The antibody fragment covers a mostly helical surface of 5-carboxymethyl-2-hydroxymuconate isomerase, along with adjoining loops. Acidic, basic and nonpolar side chains lie close together on this part of the target.

Target sequence: MEPEIDLRAIVDAVHRSAVDSDLFKIGGIRVRTLKHEIYKVADGNPENAFLHVRVAILEGRSVPDREKLGNMTIEAVDKLLAKARAKRGIALSVEVGEIDHNMSLKRNTLHSQGSAA

Starting heavy and light chains: VH: QVQLLQSGAELVRPGSSVKISCKASGYDDTNFSIHWVKQRPGQGLEWIGQIEVKFGYTHYNGNFRDKATLTADKSSSTAYMHLSSLTSEDSAVYFCARFDRLYPSENYWGQGTLVTVSA VL: DIQMTQSPASLSVSVGETVTITCRASENIDGELIWYQQKQGKSPQLLVYAASNLEDGVPSRFSGSGSGTQYSLKINSLQSEDFGSYYCQHYEKGTVTFGAGTKLEIK

Predicted starting complex, target first:
């Protein structure tokens, strides 16, 4: 099956948007995908598809910053849907949500390993 | 490869204004921010602010908020910096730059634009 | 906003000597620090990124180190082409901060 949507390209585009938004430390960015096998979109036409991106970011960012993140993300993903859009209806959405600071616990060595003196 | 080409040197009088440009080539319709940096003769680098060229989002150093205004024309991939109410303290070389936080080897600097404020 | 305190402001040294330039951040920056070299009349040139990674083409006599709030650029066995100005940079939350710079001069 030839994919109409290149999920690797989507992951790369979302990751790049998060970096370019200036709202994340690099080591805190994680992007992953989930494919739904059973779904019904809009009027139920089996040719309809959807792509939803949920971006979760620590609370404390301003509304304009979260709008920037959302706008950058949806544009980057939208550019990658031209092939699929030529063949079917697609609902694309991006949601920017906040994580409660006190409920976000991390042990992270992915960024800045520190140099031994 | 991105290249940044800045407009030529400016000689201006105190109290006037100037607008300098930074044209990006090799831009591929991804998000692209242009940063502006001031350097007075014999002095260090001072960050002025940035503009994201596609959406026009800006972020300023507070010290420059009343001095510099950043704009962009996405169709030409050109960023602009307008400096107002010029004094001798504004005489400097002004660089535009792209900083890539993932791939710093992709950091690019323009050649600099000399602005001289002289009575 | 994060402040970057760079020292010393200037050094007068001879070819063959070893120098260390430091940057202190006002808060933990997790190694997100860049070192530049700038020659007179030129744009800054990247030397080190992520505190300790040498840019391709940079001689191995340069090294970066540090973590948390304390970072250093070391130049072993100085060469005549190493004289110039050096700056650290940090980029976070849309804001770029440079250290004040270190002018490295021939004694």
């Amino acid at each position: 099956m030839e994919p109409e949507i290149d999920l690797r390209a989507i992951v790369d585009a979302v990751h790049r948007s998060a970096v370019d938004s200036d709202l994340f430390k690099i080591g805190g960015i994680r992007v992953r995908t989930l494919k739904h096998e059973i779904y019904k979109v809009a009027d139920g036409n089996p040719e309809n598809a959807f792509l939803h991106v949920r971006v979760a970011i620590l609370e404390g960012r301003s509304v304009p910053d979260r709008e920037k993140l959302g706008n950058m993300t949806i544009e980057a993903v939208d550019k990658l849907l031209a092939k699929a859009r030529a063949k079917r209806g697609i609902a694309l959405s991006v949601e920017v949500g906040e994580i409660d600071h006190n409920m976000s616990l991390k042990r992270n060595t992915l960024h800045s390993q520190g140099s031994a003196a | 490869q991105v290249q940044l080409l800045q407009s030529g040197a400016e000689l201006v009088r105190p109290g006037s204004s100037v607008k300098i440009s930074c044209k990006a080539s090799g831009y591929d319709d991804t998000n692209f921010s242009i940063h502006w940096v001031k350097q007075r003769p014999g002095q260090g680098l001072e960050w002025i602010g940035q503009i994201e060229v596609k959406f026009g989002y800006t972020h300023y150093n507070g010290n420059f908020r009343d001095k510099a205004t950043l704009t962009a024309d996405k169709s030409s991939s050109t960023a602009y910096m307008h400096l107002s109410s010029l004094t001798s303290e504004d005489s400097a070389v002004y660089f535009c730059a792209r900083f890539d936080r993932l791939y710093p080897s992709e950091n690019y600097w323009g050649q600099g634009t000399l602005v001289t404020v002289s009575a | 906003d994060i402040q970057m305190t760079q020292s010393p402001a200037s050094l007068s040294v001879s070819v063959g000597e070893t120098v260390t330039i430091t940057c202190r951040a006002s808060e933990n920056i997790d190694g997100e620090l860049i070192w530049y070299q700038q020659k007179q009349g030129k744009s800054p040139q990247l030397l080190v990124y992520a505190a300790s990674n040498l840019e391709d083409g940079v001689p191995s006599r340069f090294s970066g180190s540090g973590s948390g709030t304390q970072y250093s650029l070391k130049i072993n066995s100085l060469q005549s082409e190493d004289f110039g100005s050096y700056y650290c940079q940090h980029y976070e939350k849309g804001t770029v901060t440079f250290g004040a710079g270190t002018k490295l001069e021939i004694k």

All structures and binding outcomes here come from computation, and none has been measured. Numbering runs sequentially along each chain. Each design is built from, and compared with, the best one so far, called the reference.

## Design 1

Q: What does heavy L102T do in CDR-H3?

A: It is predicted to be very harmful. Heavy Leu102 rests against target His15 and Val19, and with threonine the model cannot settle on a binding position. The shorter, more polar side chain probably covers this helical patch poorly.

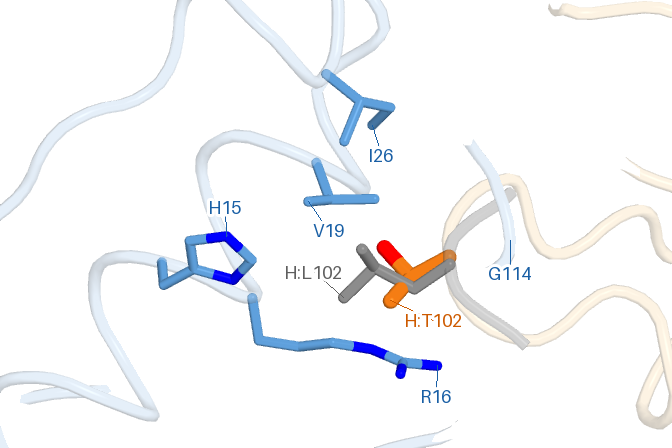
Heavy L102T is shown with target His15, Arg16, Val19 and Ile26, the old side chain in gray, the new in orange and the target in blue. Dashes in these pictures mark polar contacts in a single prediction; the description keeps to bonds found in a majority of the models.

## Design 2

Q: How does light E92L in CDR-L3 fare?

A: This design is far less likely to bind, by the model. Light Glu92 only grazes target Lys25, yet the leucine version has no reliable placement. Losing a negative charge near the lysine may matter, but so faint a contact does not explain so large an effect.

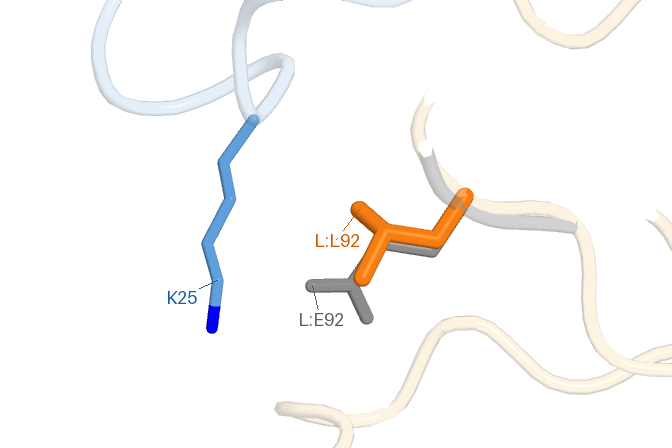
Light E92L is overlaid on the reference's pose, beside target Lys25.

## Design 3

Q: What comes of pairing heavy D29T in CDR-H1 with heavy E52R in CDR-H2?

A: The pair is predicted to be helpful, and this design becomes the reference. Heavy Glu52 has no lasting partner, whereas arginine hydrogen-bonds to the backbone of target Asp20 and lies against Asp20 and Met72. A long, positive side chain plausibly suits this acidic spot. Meanwhile, heavy Thr29 gives up the aspartate's salt bridge and backbone hydrogen bond to target Lys79, and heavy Asn31 leaves target Met72. The gain belongs to the swaps jointly.

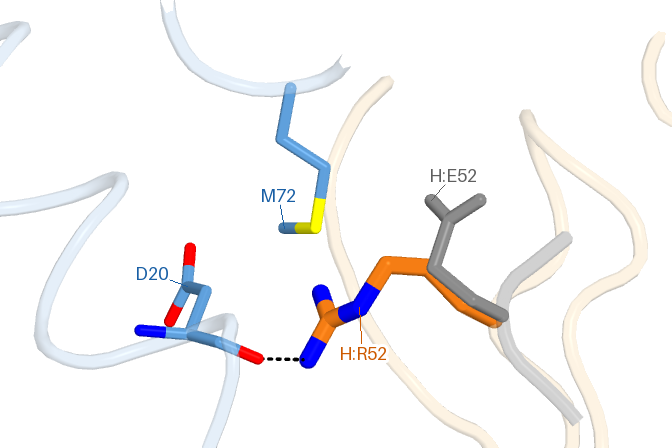
Heavy E52R appears with target Asp20 and Met72.

## Design 4

Q: What happens with heavy Y57W and heavy L102E?

A: Binding becomes much less likely, by the model. In the reference, heavy Tyr57 leans on target Lys68 and hydrogen-bonds to Asn71, while heavy Leu102 meets target His15 and Arg16. The new design yields no dependable structure of the complex. The bulkier ring, the charge in place of leucine, or both could be responsible.

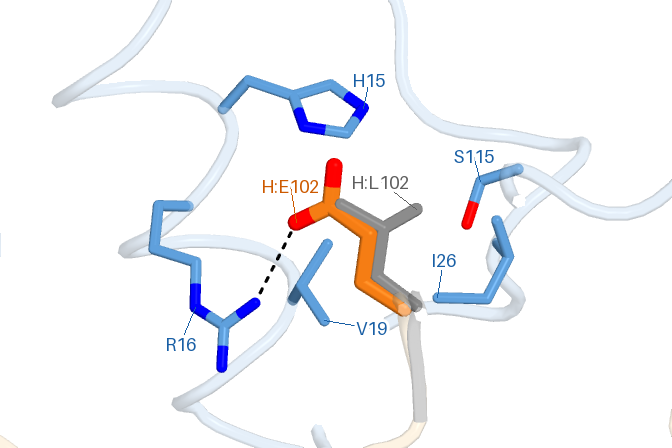
Heavy L102E is drawn with target His15, Arg16, Val19 and Ile26.

## Design 5

Q: How about heavy L102Q with light S52I in CDR-L2?

A: The combination is predicted to be harmful. Heavy Gln102 hydrogen-bonds to target Arg16 and touches Val19, but lacks leucine's contact with His15. Light Ile52 reaches target Gly114, where serine has no steady partner. Elsewhere, light Lys93 gains a backbone hydrogen bond with target Asp22, and heavy Lys54 stops packing against target Glu75. The new contacts apparently do not repay the lost packing.

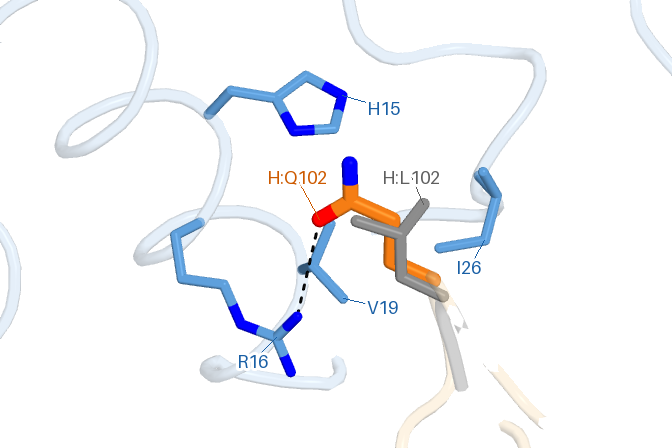
Target His15, Arg16, Val19 and Ile26 are shown around heavy L102Q.

## Design 6

Q: What is the effect of light K93M in CDR-L3?

A: The swap is predicted to be helpful, and it joins heavy D29T and E52R in the reference. Light Lys93 merely brushes target Asp22, while methionine settles against target Leu23. Light Ala50 also comes to rest on target Gln113. A flexible, nonpolar side chain seems a better neighbor for the leucine, and this lone swap can take the credit.

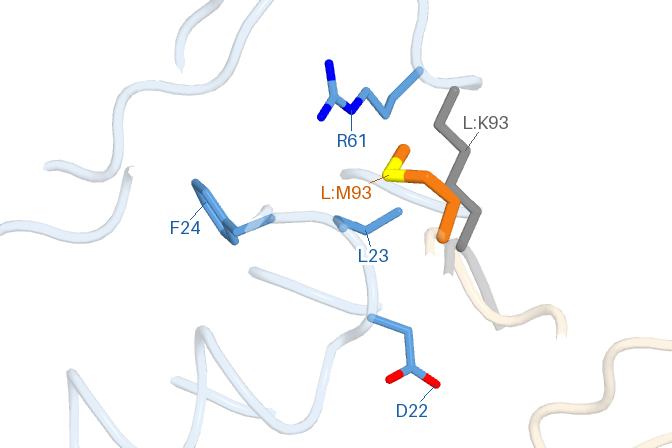
Light K93M is shown with target Asp22, Leu23, Phe24 and Arg61.

## Design 7

Q: Where do heavy Y57F and light G94I lead?

A: They make the antibody less likely to bind, by the model. Heavy Phe57 stays against target Lys68 but has no hydroxyl to offer Asn71. Light Ile94 covers target Asp22 and Leu23 and forms a backbone hydrogen bond with Asp22, which glycine hardly reaches. Heavy His59 and Arg101 gain polar contacts, while light Ala50 loses hold of target Gln113. The missing hydroxyl is one possible cause, and the loss of glycine's flexibility is another.

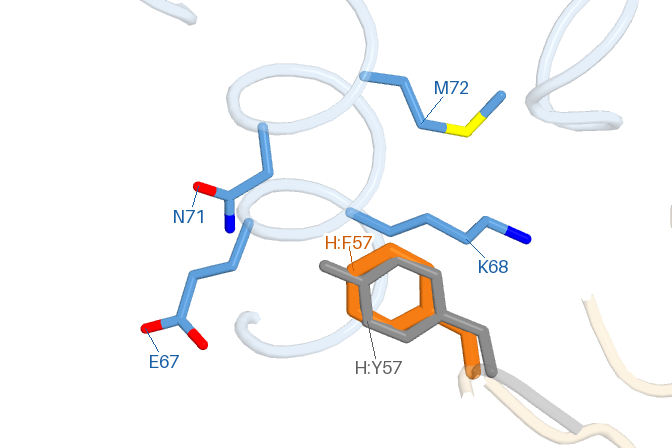
Heavy Y57F appears beside target Glu67, Lys68, Asn71 and Met72.

## Design 8

Q: What do heavy L102W and heavy Y103D do side by side in CDR-H3?

A: Together they are predicted to be very harmful. Heavy Trp102 hydrogen-bonds to target His15 and spreads over His15, Arg16 and Val19, but leucine's backbone bond to target Gly114 disappears. Heavy Asp103 loses tyrosine's contact with target Ser115. Backbone bonds to target Gln113 go too, and heavy Asp100 ends up near the like-charged target Asp20. These costs may outweigh the larger ring's extra coverage.

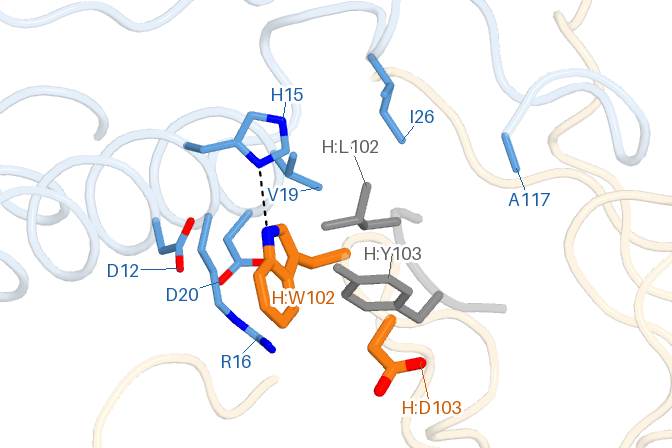
Heavy L102W and Y103D are drawn with target His15, Arg16, Val19 and Asp20.

## Design 9

Q: How does heavy Y57V fare on its own?

A: By the model, it is much less likely to bind. Valine still touches target Lys68 but cannot make tyrosine's hydrogen bond to Asn71. Its CDR-H2 neighbors also lose packing, heavy Arg52 with target Met72 and heavy Phe55 with target Glu75. This suggests that tyrosine both grips the helix and helps position the loop.

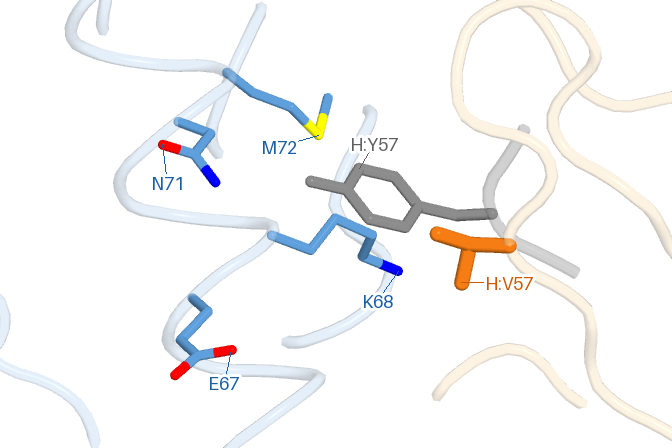
Heavy Y57V is shown with target Glu67, Lys68, Asn71 and Met72.

## Design 10

Q: What follows from swapping two arginines, with heavy R52Y and heavy R101I?

A: The change is predicted to be harmful. Heavy Tyr52 keeps contact with target Met72 but lets go of Asp20. Heavy Ile101 still lies on target Ile26, without arginine's hydrogen bonds to Phe24 and Gln113. The salt bridge from light Asp30 to target Lys25 also breaks. Some packing is gained elsewhere, seemingly too little to replace these polar links.

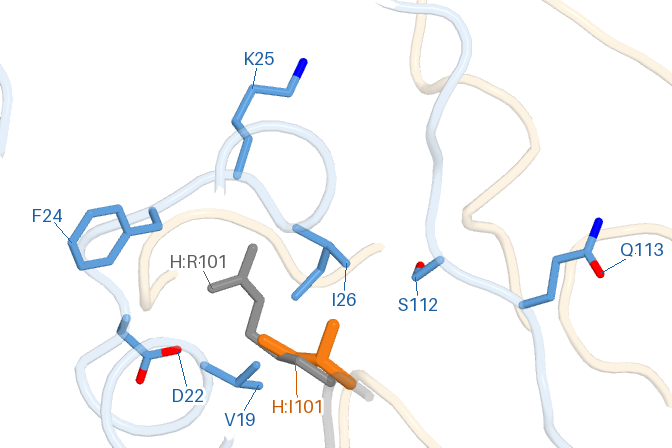
Heavy R101I appears with target Val19, Asp22, Phe24, Ile26 and Gln113.

## Design 11

Q: What about heavy T29D with light L33F in CDR-L1?

A: This design is more likely to bind, by the model, and becomes the reference. Restoring heavy Asp29 brings back the salt bridge to target Lys79, which threonine cannot make. Light position 33 has no steady target contact as either leucine or phenylalanine, so any effect there is probably indirect. In CDR-H3, heavy Arg101 gains contact with target Val19 and a salt bridge to Asp22, while the loop sheds some contacts at target Gln113, Gly114 and Ser115. Better charge pairing is a plausible reason, though neither swap is tested alone.

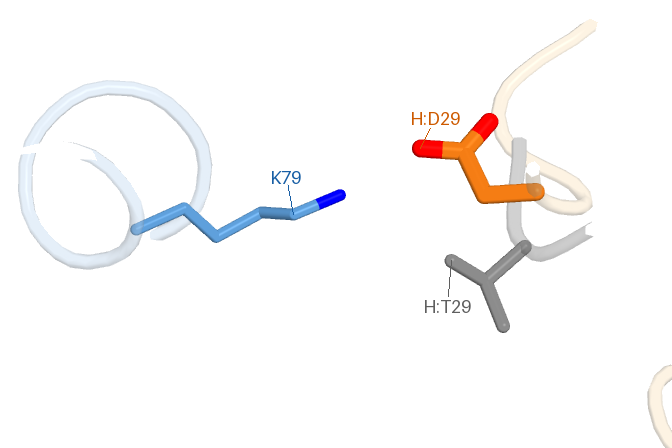
Heavy T29D is drawn beside target Lys79.

## Design 12

Q: How do heavy S105W in CDR-H3 and light Y91F in CDR-L3 affect binding?

A: They are predicted to be harmful. Light Tyr91 lies against target Asp22 and hydrogen-bonds to it, whereas phenylalanine scarcely meets it. Heavy position 105 makes no lasting contact before or after. Packing on target Val19 and Ile26 also thins. The lost hydroxyl is the most direct explanation, but the tryptophan could be disturbing its loop.

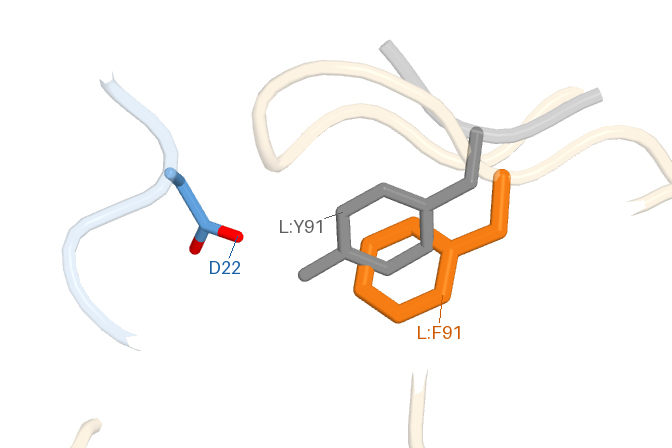
Light Y91F is shown next to target Asp22.

## Design 13

Q: What does heavy D100Q do in CDR-H3?

A: It leaves the antibody far less likely to bind, by the model. Heavy Asp100 forms a salt bridge with target Arg16, and neutral glutamine finds no steady partner. The antibody shifts, with heavy Arg101 losing target Phe24 and Ile26, and heavy Leu102 losing target His15. The charge pair appears to anchor the loop.

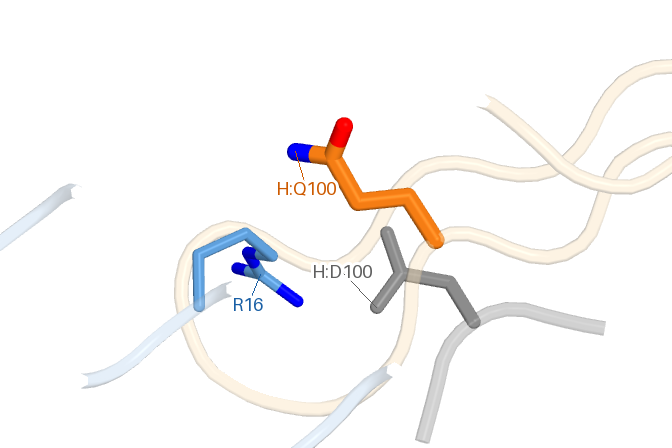
Heavy D100Q appears with target Arg16.

## Design 14

Q: What happens when heavy R52Y is paired with light M93I?

A: This pairing is predicted to be very harmful. Heavy Tyr52 hydrogen-bonds to target Asp22 and the backbone of Asp20 and Ser21, and rests on Lys68 and Met72. However, it cannot keep the salt bridge that arginine makes with target Asp20 in this reference. Light Ile93 touches target Phe24 instead of Leu23. Losing the charge pair and the leucine contact may matter, but with so much gained, the contacts do not fully explain the drop.

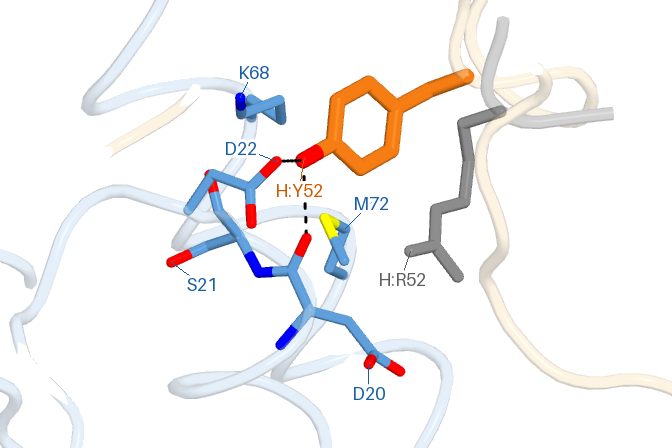
Heavy R52Y is drawn with target Asp20, Ser21, Asp22, Lys68 and Met72.

## What the predictions favor

Design 11 is the best overall, differing from the start by heavy E52R, light L33F and light K93M. It is far more likely to bind than the starting antibody, by the model, although confidence in its predicted interface is only moderate.

Its sequences: VH: QVQLLQSGAELVRPGSSVKISCKASGYDDTNFSIHWVKQRPGQGLEWIGQIRVKFGYTHYNGNFRDKATLTADKSSSTAYMHLSSLTSEDSAVYFCARFDRLYPSENYWGQGTLVTVSA VL: DIQMTQSPASLSVSVGETVTITCRASENIDGEFIWYQQKQGKSPQLLVYAASNLEDGVPSRFSGSGSGTQYSLKINSLQSEDFGSYYCQHYEMGTVTFGAGTKLEIK

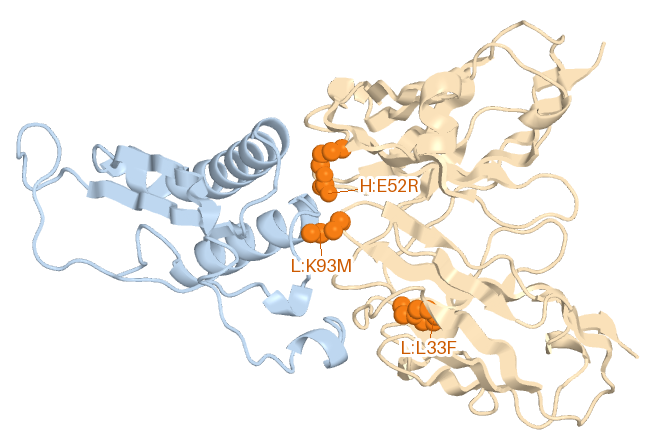
The whole final complex shows the target in pale blue, the antibody in pale orange and the side chains that differ from the start as orange spheres.

The predictions favor opposite charges matched site by site. Heavy Asp100 facing target Arg16 has the clearest support. Heavy Asp29, Arg52, Lys54 and Arg101 pair with target Lys79, Asp20, Glu75 and Asp22 respectively, though none is tested alone.

They also favor medium-sized nonpolar side chains, with heavy Leu102 over target His15 and Val19, and light Met93 against target Leu23. Tyrosine appears to suit places where a ring can pack while its hydroxyl bonds: heavy position 57 at target Lys68 and Asn71, and light position 91 at target Asp22.

By the model, the swaps to avoid are those that neutralize heavy Asp100, shrink heavy Tyr57 or put leucine in place of light Glu92. Every design that replaces heavy Leu102, Arg52 or Arg101, or light Tyr91, also falls behind its reference, even when it gains contacts elsewhere.